Q: What is the target?

A: Cas2, a bacterial CRISPR-associated endoribonuclease. The binder, a nanobody, is modelled against a face of its beta sheet and the neighbouring loops.

Q: Here is the target sequence: MYCILVYDISDKRVAKVLKHCRQFLNWIQNSVFEGELTEAKIEEMLIGIKKIIKKEEDSVILFSMQSNKYLKKEILGVEKSQLISNYI

And here is the starting nanobody: QVQLQESGGGLVQAGGSLRLSCAASGNIASLNLRGWYRQAPGKEREFVASILLETLAMYADSVKGRFTISRDNAKNTVYLQMNSLKPEDTAVYYCAVTQIPRRRGLVLEEYWGQGTQVTVSS

Here is the predicted structure of the unmutated complex.
């Protein structure tokens, strides 16, 4: 499952998030990771991110292909909701 | 705040090619996901392709290998090159942008074009 992860994270926490995300995805540039993950690995990665970020300050968005007809968006942190599965 | 204008749709025989364009204007976040979706009559809208930056593309399985998404950031324009077209590709194609704010606080805003008709005859 191909994923793109984008983030906006406080300087206090960004190094920890990057260290965590490097175990799962390839760093492309500031604020962007990409790569192939299983659903299980996605869940593992997101659980770890949730432990590091501050909900009221930080933002993480994961785009992933869930099926041949849907692009899934999952949002962690600053938005009115924690984790949203958005099928378009 | 963001306006999208599609162009390049039309009638084409099966096996043919079309190139769709989507020009964007207005207040566009520096990090934004650009995408193409399609809707055939009586069916739900479905994802076709998306691109982040100039290189990180995603495709629906039904178009992979036949369609290529690209973007020209200087022109704020996204393209969909459609090759080896099939009758089942017949739909209205919509471009969309998802704004990804670079400042703390995420406001998910999605903007849509009016659509362009693609008709593939057998």
């Amino acid at each position: 499952m191909y994923c793109i992860l984008v983030y906006d994270i406080s300087d206090k926490r960004v190094a920890k998030v990057l260290k965590h995300c490097r175990q799962f995805l390839n760093w492309i540039q500031n604020s962007v990771f990409e790569g192939e993950l299983t659903e299980a690995k996605i869940e593992e990665m997101l659980i770890g991110i949730k432990k590091i970020i501050k909900k009221e300050e930080d933002s993480v968005i994961l785009f992933s292909m869930q099926s041949n007809k849907y692009l899934k968006k999952e949002i962690l942190g600053v938005e009115k909701s924690q984790l949203i599965s958005n099928y378009i | 705040q963001v306006q999208l204008q599609e162009s390049g749709g039309g009638l084409v025989q099966a096996g043919g090619s079309l190139r769709l364009s989507c020009a964007a204007s207005g207040n566009i976040a520096s990090l934004n996901l650009r995408g193409w979706y399609r809707q055939a009559p009586g069916k739900e809208r479905e994802f076709v392709a998306s691109i982040l930056l100039e290189t990180l593309a995603m495709y629906a399985d039904s178009v992979k290998g036949r369609f290529t998404i690209s973007r020209d950031n200087a022109k704020n324009t996204v393209y969909l090159q459609m090759n080896s077209l099939k009758p089942e590709d017949t739909a209205v194609y919509y471009c969309a942008v998802t704004q990804i704010p670079r400042r703390r606080g995420l406001v998910l805003e999605e903007y849509w074009g009016q659509g362009t008709q693609v008709t593939v005859s057998s």

How should I read the answers?

A: All structures and effects come from computation, and none from experiment. Numbering runs sequentially along each chain, not by an antibody scheme. Each mutant is made from the current lead, the best nanobody so far, and compared with it.

Q: Assuming Gln99→Asn were built, would it beat the starting design?

A: Probably not; it is predicted to fall far short. Gln99, in CDR3, has no stable target contact, yet with the shorter Asn the nanobody cannot be placed reliably. The contacts don't explain this.

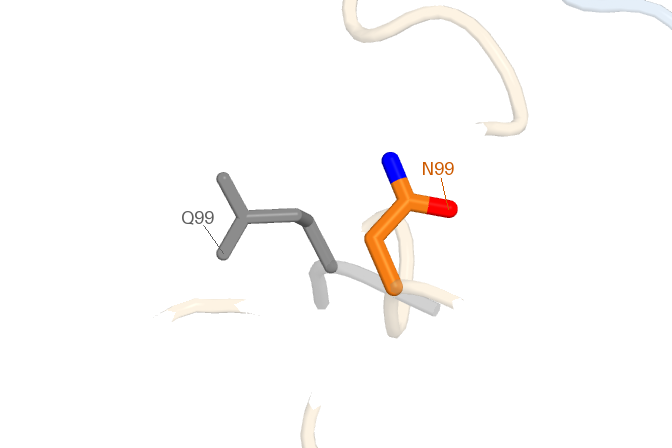
Gln99→Asn, with the old side chain gray and the new one orange; target residues, blue in these close-ups, are too distant to appear here. Dashes in these pictures mark polar contacts in a single prediction; the discussion ignores those that don't recur across predictions.

Q: What about Leu56→Ser with Ile100→Asn? Worth it?

A: Probably not; binding is predicted to fall sharply. Leu56 in CDR2 rests against target Ile4 and Glu34, and Ile100 in CDR3 against target Val6 and Phe63. The mutant has no dependable pose, perhaps because small polar side chains cover this largely hydrophobic surface poorly.

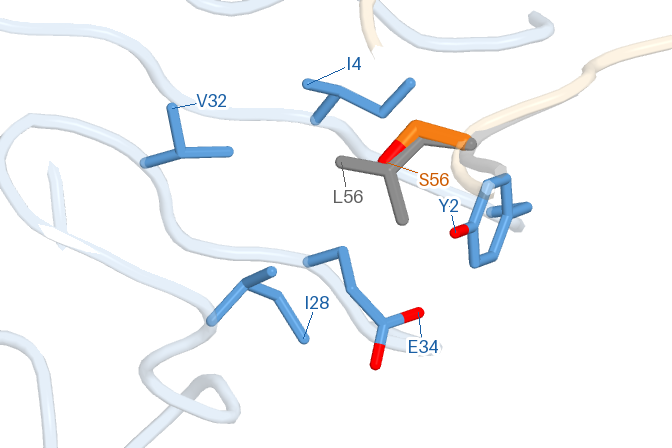
Leu56→Ser, overlaid on the starting pose, with target Tyr2, Ile4, Ile28, Val32 and Glu34.

Q: How would Leu56→Tyr with Leu106→Phe change engagement with the target?

A: It weakens predicted engagement. Leu56 lies against target Ile4 and Glu34, and Leu106 in CDR3 against target Ser59 and Ile61. With the aromatic replacements the pose is uncertain. One or both rings may be too bulky.

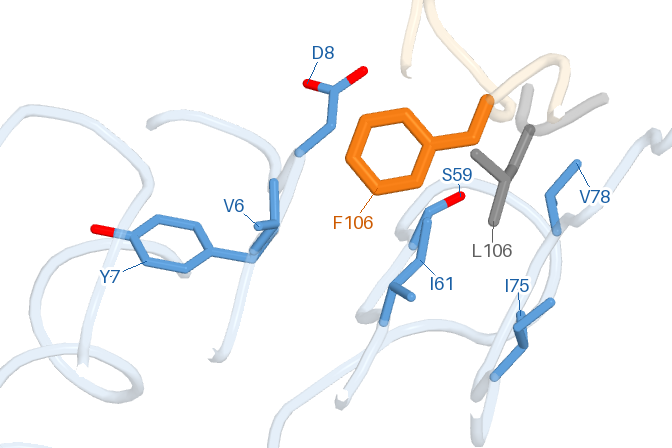
Leu106→Phe near target Val6, Tyr7, Asp8, Ser59 and Ile61.

Q: Is the mutant with Leu33→Arg and Leu52→Ile a stronger binder?

A: No, it is predicted to be much weaker. Leu33 in CDR1 touches target Phe63, and Leu52 in CDR2 touches target Ile4, but the mutant finds no convincing placement. A charge on hydrophobic surface could be costly, as could Ile's branch near the backbone.

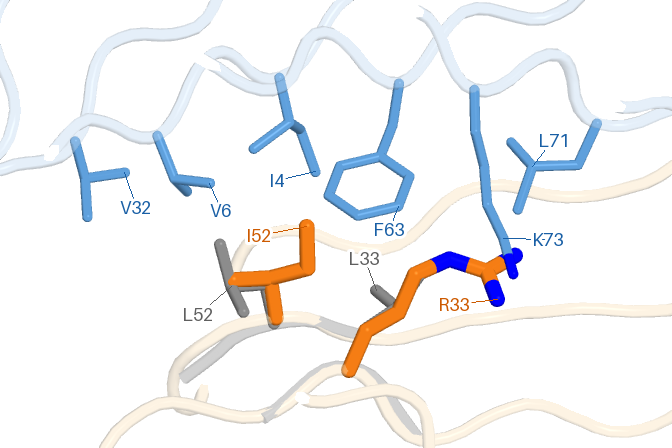
Leu33→Arg and Leu52→Ile, overlaid on the starting pose, with target Ile4, Val6, Val32 and Phe63.

Q: Does Pro101→Arg give better affinity?

A: Yes, predicted affinity is better, and this becomes the current lead. Neither residue contacts the target steadily, but the surrounding CDR3 adjusts. Arg102 now packs against target Asp8, the backbone hydrogen bond to that Asp passes from Arg103 to Gly105, and Leu106 reaches target Val6. Removing proline's rigid ring may let the loop settle better.

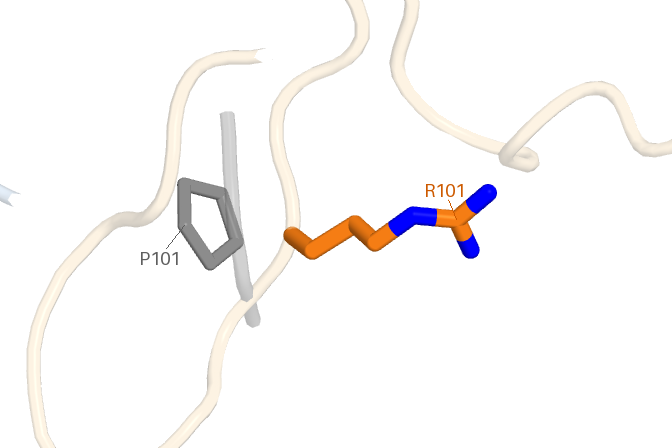
Pro101→Arg, with no target residue near enough to draw.

Q: What is the net effect of Ala57→Leu with Arg102→His?

A: No net effect on binding is predicted, so neither is kept. Position 57 in CDR2 only grazes target Tyr2 either way. Arg102 has a salt bridge to target Asp8 and a hydrogen bond to target Ser31. His gives these up but still lies against Asp8 and hydrogen-bonds to it, which may be enough.

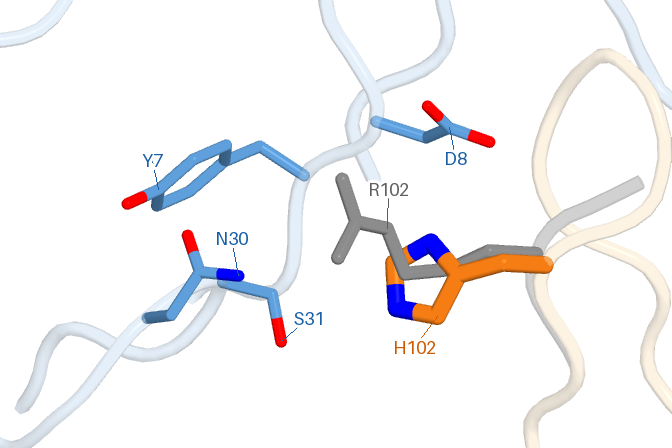
Arg102→His beside target Tyr7, Asp8, Asn30 and Ser31.

Q: Assuming Thr98→Ile with Arg102→His were built, would it beat the current lead?

A: Most likely, yes, by the prediction, and both mutations carry forward. In CDR3, Thr98 has no stable contact in the outgoing lead, whereas Ile meets target Ile88. His102 again trades the salt bridge for a hydrogen bond to target Asp8. Leu108 gains a backbone hydrogen bond with target Ser81, while Leu106 leaves target Val60. The new hydrophobic contact is a plausible cause, though Ile98 is not tested alone.

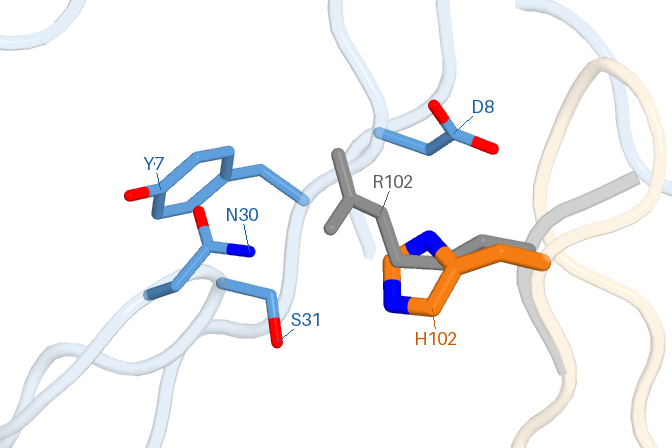
Arg102→His with target Tyr7, Asp8, Asn30 and Ser31 around it.

Q: Is Leu52→Tyr with Leu106→Val worth it?

A: Probably not; a large drop in binding is predicted. Leu52 sits against target Ile4 and Val32. Leu106 nestles among target Val6, Tyr7, Asp8, Ser59 and Ile61, with a backbone hydrogen bond to Ser59. The mutant's pose is unreliable; Tyr may crowd its site, or Val may underfill its own.

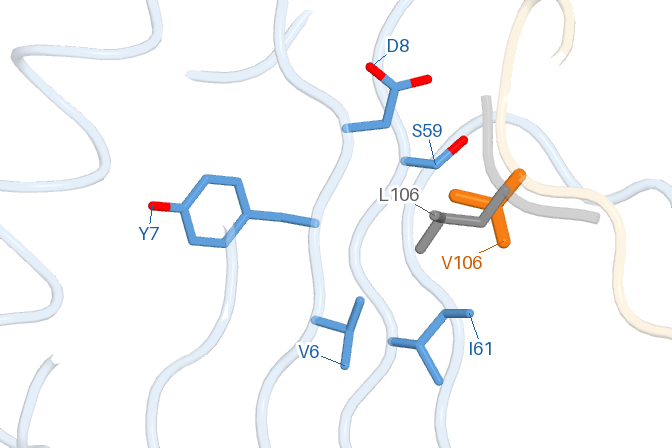
Leu106→Val among target Val6, Tyr7, Asp8, Ser59 and Ile61.

Q: How would Leu53→Ala change engagement?

A: Predicted engagement weakens. Leu53 in CDR2 leans on target Gln29, which Ala hardly reaches. Farther away, Arg103 and Arg104 lose their backbone hydrogen bonds with target Lys80. Leucine's reach seems useful even against a polar residue.

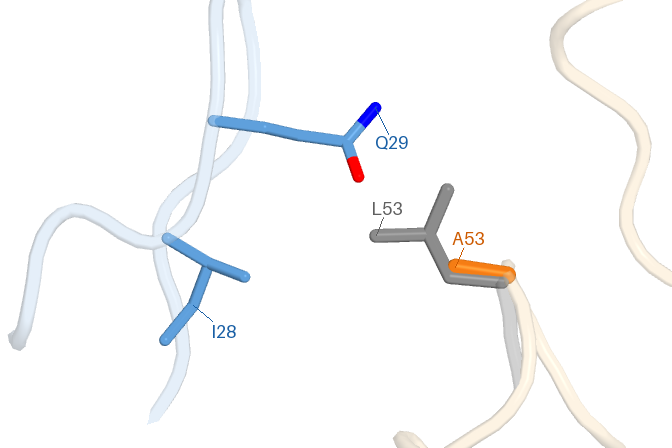
Leu53→Ala beside target Ile28 and Gln29.

Q: Is the mutant with Leu31→Ile and Leu108→Lys a stronger binder?

A: No, it is expected to be far weaker. Leu31 in CDR1 touches target Val32. Leu108 in CDR3 lies against target Ile61, Lys73 and Ile84, and its backbone bonds to target Ser81. The mutant cannot be placed with confidence. Lys would bring a positive charge near that target lysine, but Ile31 could also be responsible.

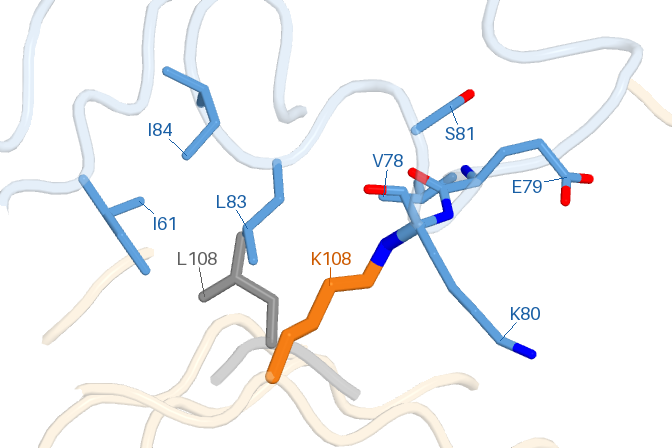
Leu108→Lys near target Ile61, Lys80, Ser81 and Ile84.

Q: Does Leu53→Val with Ile98→Val give better affinity?

A: No, predicted affinity is poorer. Both side chains shorten, and their contacts, position 53 with target Gln29 and position 98 with target Ile88, fade to a brush. The first echoes Ala53, again suggesting that reach matters.

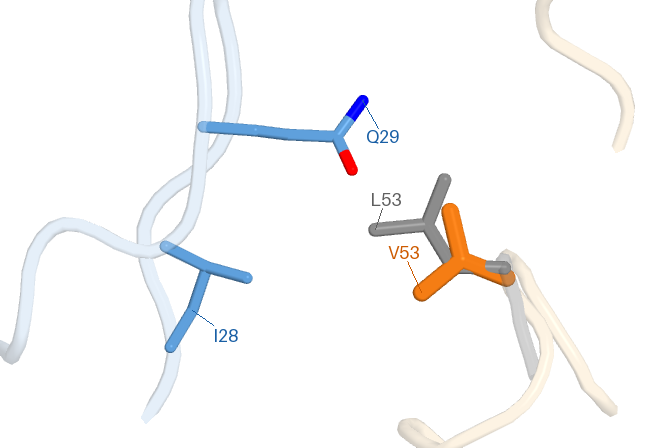
Leu53→Val beside target Ile28 and Gln29.

Q: What is the net effect of Leu31→Ile with Arg103→Gln?

A: A large net loss in predicted binding. Leu31 rests on target Val32, whereas Ile only skims it and target Ser31. Gln103 keeps the backbone hydrogen bond with target Lys80, while Met58 in CDR2 loses target Ser64. Both mutants containing Ile31 fare badly, which casts suspicion on its shape without isolating it.

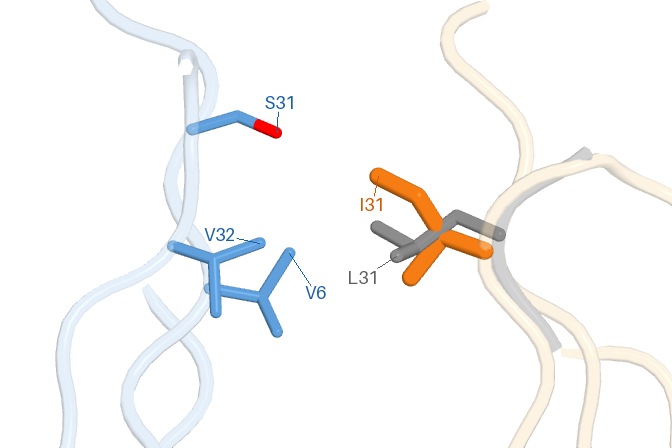
Leu31→Ile near target Val6, Ser31 and Val32.

Q: Assuming Gln99→Asn with Glu110→Met were built, would it beat the current lead?

A: Most likely, yes. Predicted binding improves, and both mutations join the lead. Position 99 still has no stable contact, and Ile98 loses target Ile88. In CDR3, Glu110 and Met110 both touch target Ile84, but uncharged Met is chemically the more natural partner. Asn99 alone was strongly unfavorable in the starting design, so either Met110 outweighs it or its effect depends on the altered loop.

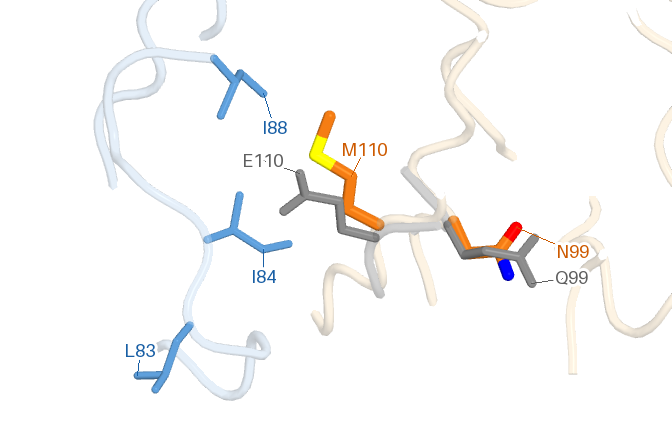
Glu110→Met and Gln99→Asn, with target Leu83, Ile84 and Ile88.

Q: Would Leu56→Ile with Arg104→Glu be worth it?

A: Probably not; binding is predicted to fall. Ile56 keeps target Ile4 and Glu34 and adds target Tyr2 and Ile28. However, Glu104 only grazes target Asp8, Val78 and Lys80, and positions 103 and 104 lose their backbone bonds with Lys80. Reversing the charge near the acidic Asp8 may unsettle CDR3, though either mutation could contribute.

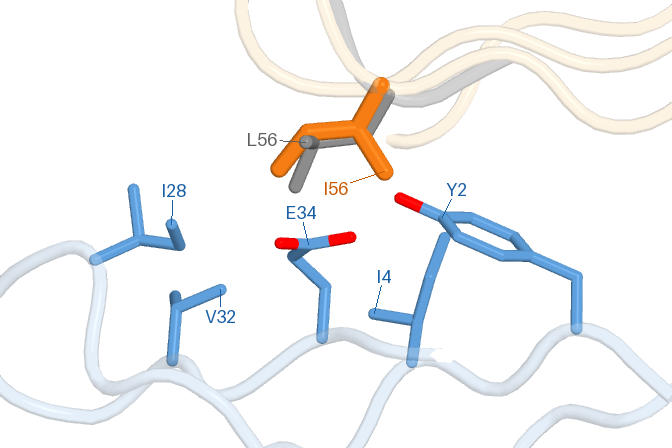
Leu56→Ile among target Tyr2, Ile4, Ile28, Val32 and Glu34.

Q: How would Ile100→Phe with Gly105→Ala change engagement?

A: It weakens engagement in the model. Phe100 keeps target Val6 and adds target Phe63, which Leu33 loses. Ala105 gives up glycine's backbone hydrogen bond with target Asp8 and touches target Val78 and Lys80 instead. Arg103 and Arg104 lose their bonds to that lysine, so the new packing seems to come at the expense of existing contacts.

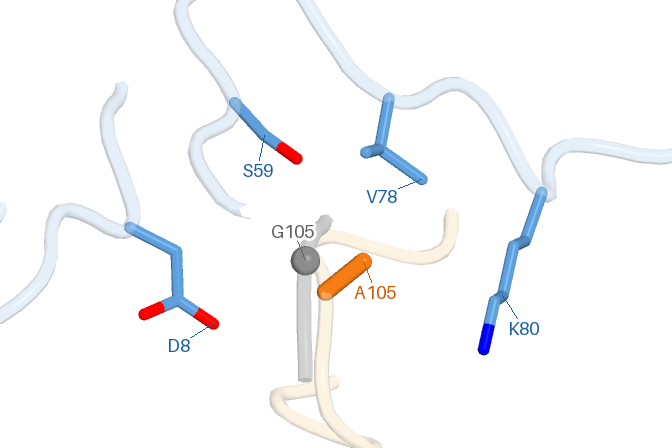
Gly105→Ala with target Asp8, Ser59, Val78 and Lys80.

Q: Is the Gly105→Asn mutant a stronger binder?

A: No, it is predicted to be weaker. Asn only brushes target Lys55 through Ser59, Val78 and Lys80. As with Ala, the backbone bond to target Asp8 goes, along with those from Arg103 and Arg104 to Lys80. This single mutation suggests the loop needs glycine's small size or flexibility here.

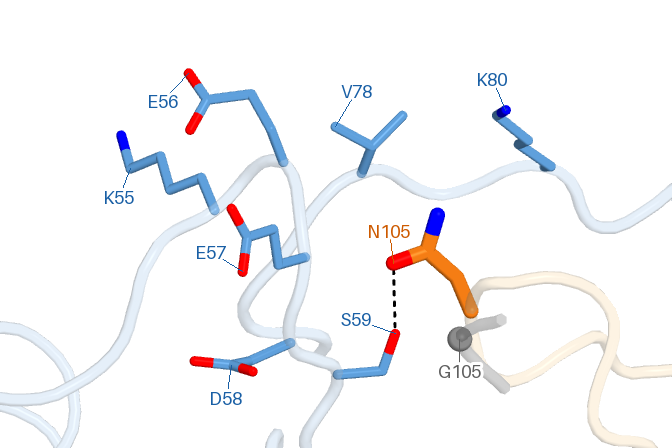
Gly105→Asn near target Lys55 through Ser59, Val78 and Lys80.

Q: Does His102→Arg give better affinity?

A: No, predicted affinity is about equal, so His stays. His lies against target Asp8; Arg does too, and restores the salt bridge and the hydrogen bond to target Ser31. Leu106 regains target Val60, while framework Asp61 loses target Asn68. The extra polar bonds bring no evident advantage, which also points to Ile98 as the source of the earlier gain.

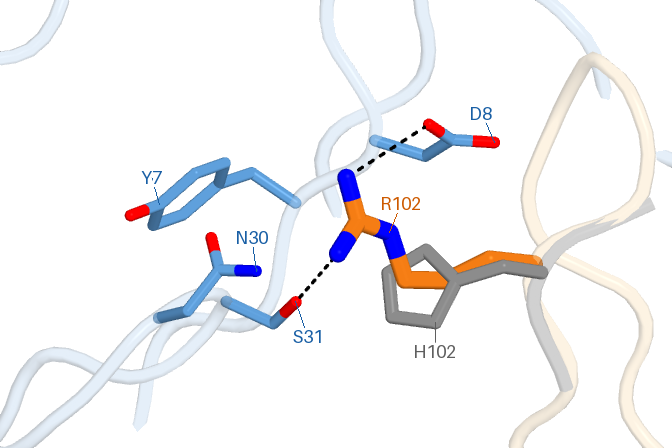
His102→Arg beside target Tyr7, Asp8, Asn30 and Ser31.

Q: What is the net effect of Leu53→Ile with Leu108→Trp?

A: A large net loss in binding is predicted. Leu53 contacts target Gln29. Leu108 fits against target Ile61, Lys73 and Ser81, with backbone hydrogen bonds to target Ser81 and Gln82. The mutant yields no trustworthy pose. Trp may be too large to preserve that backbone pairing, and Ile53 may share the blame.

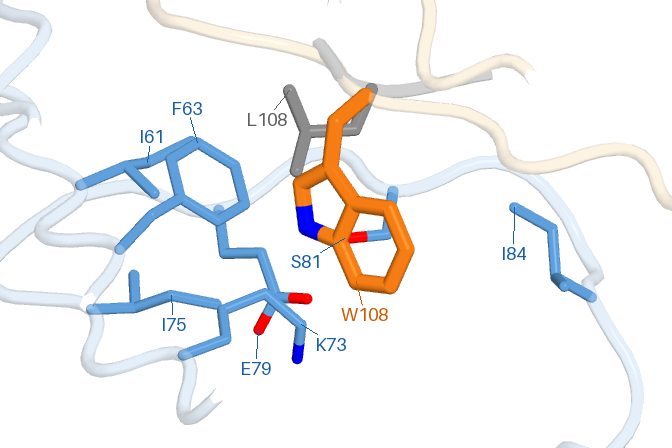
Leu108→Trp near target Ile61, Phe63, Lys73, Ser81 and Ile84.

Q: Which design is best overall?

A: The one carrying Thr98→Ile, Gln99→Asn, Pro101→Arg, Arg102→His and Glu110→Met, all in CDR3. It is predicted to bind far better than the start, with a confidently modelled interface.

Its sequence is: QVQLQESGGGLVQAGGSLRLSCAASGNIASLNLRGWYRQAPGKEREFVASILLETLAMYADSVKGRFTISRDNAKNTVYLQMNSLKPEDTAVYYCAVINIRHRRGLVLEMYWGQGTQVTVSS

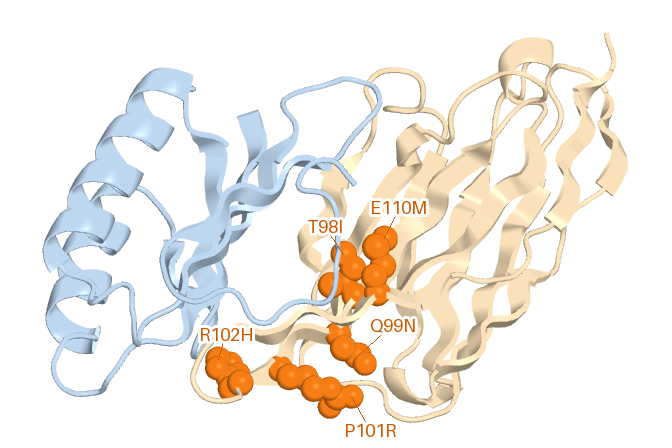
The final complex, with the target pale blue, the nanobody pale orange and the side chains that differ from the start as orange spheres.

Q: What does this target want from a binder?

A: The predictions favor aliphatic cover for its sheet. Nanobody Leu31, Leu33, Leu52, Leu56 and Ile100 cover target Ile4, Val6, Val32 and Phe63, and Leu53 reaches target Gln29. Met58 and framework Phe47, never varied, lie against target Met65 and Leu71.

In CDR3, they favor leucines at 106 and 108 beside target Ile61, glycine at 105, and backbone hydrogen bonds with target Asp8, Ser59, Lys80, Ser81 and Gln82. Arg is preferred to Pro at 101, while His and Arg serve about equally at 102. Hydrophobic residues at 98 and 110 accompany gains, though neither is tested alone.

The predictions argue against shortening Leu53 or adding a side chain at 105. With less certainty, because the mutations come in pairs, they also disfavor an acid at 104 and swapping the interface leucines for polar, charged, aromatic or beta-branched residues.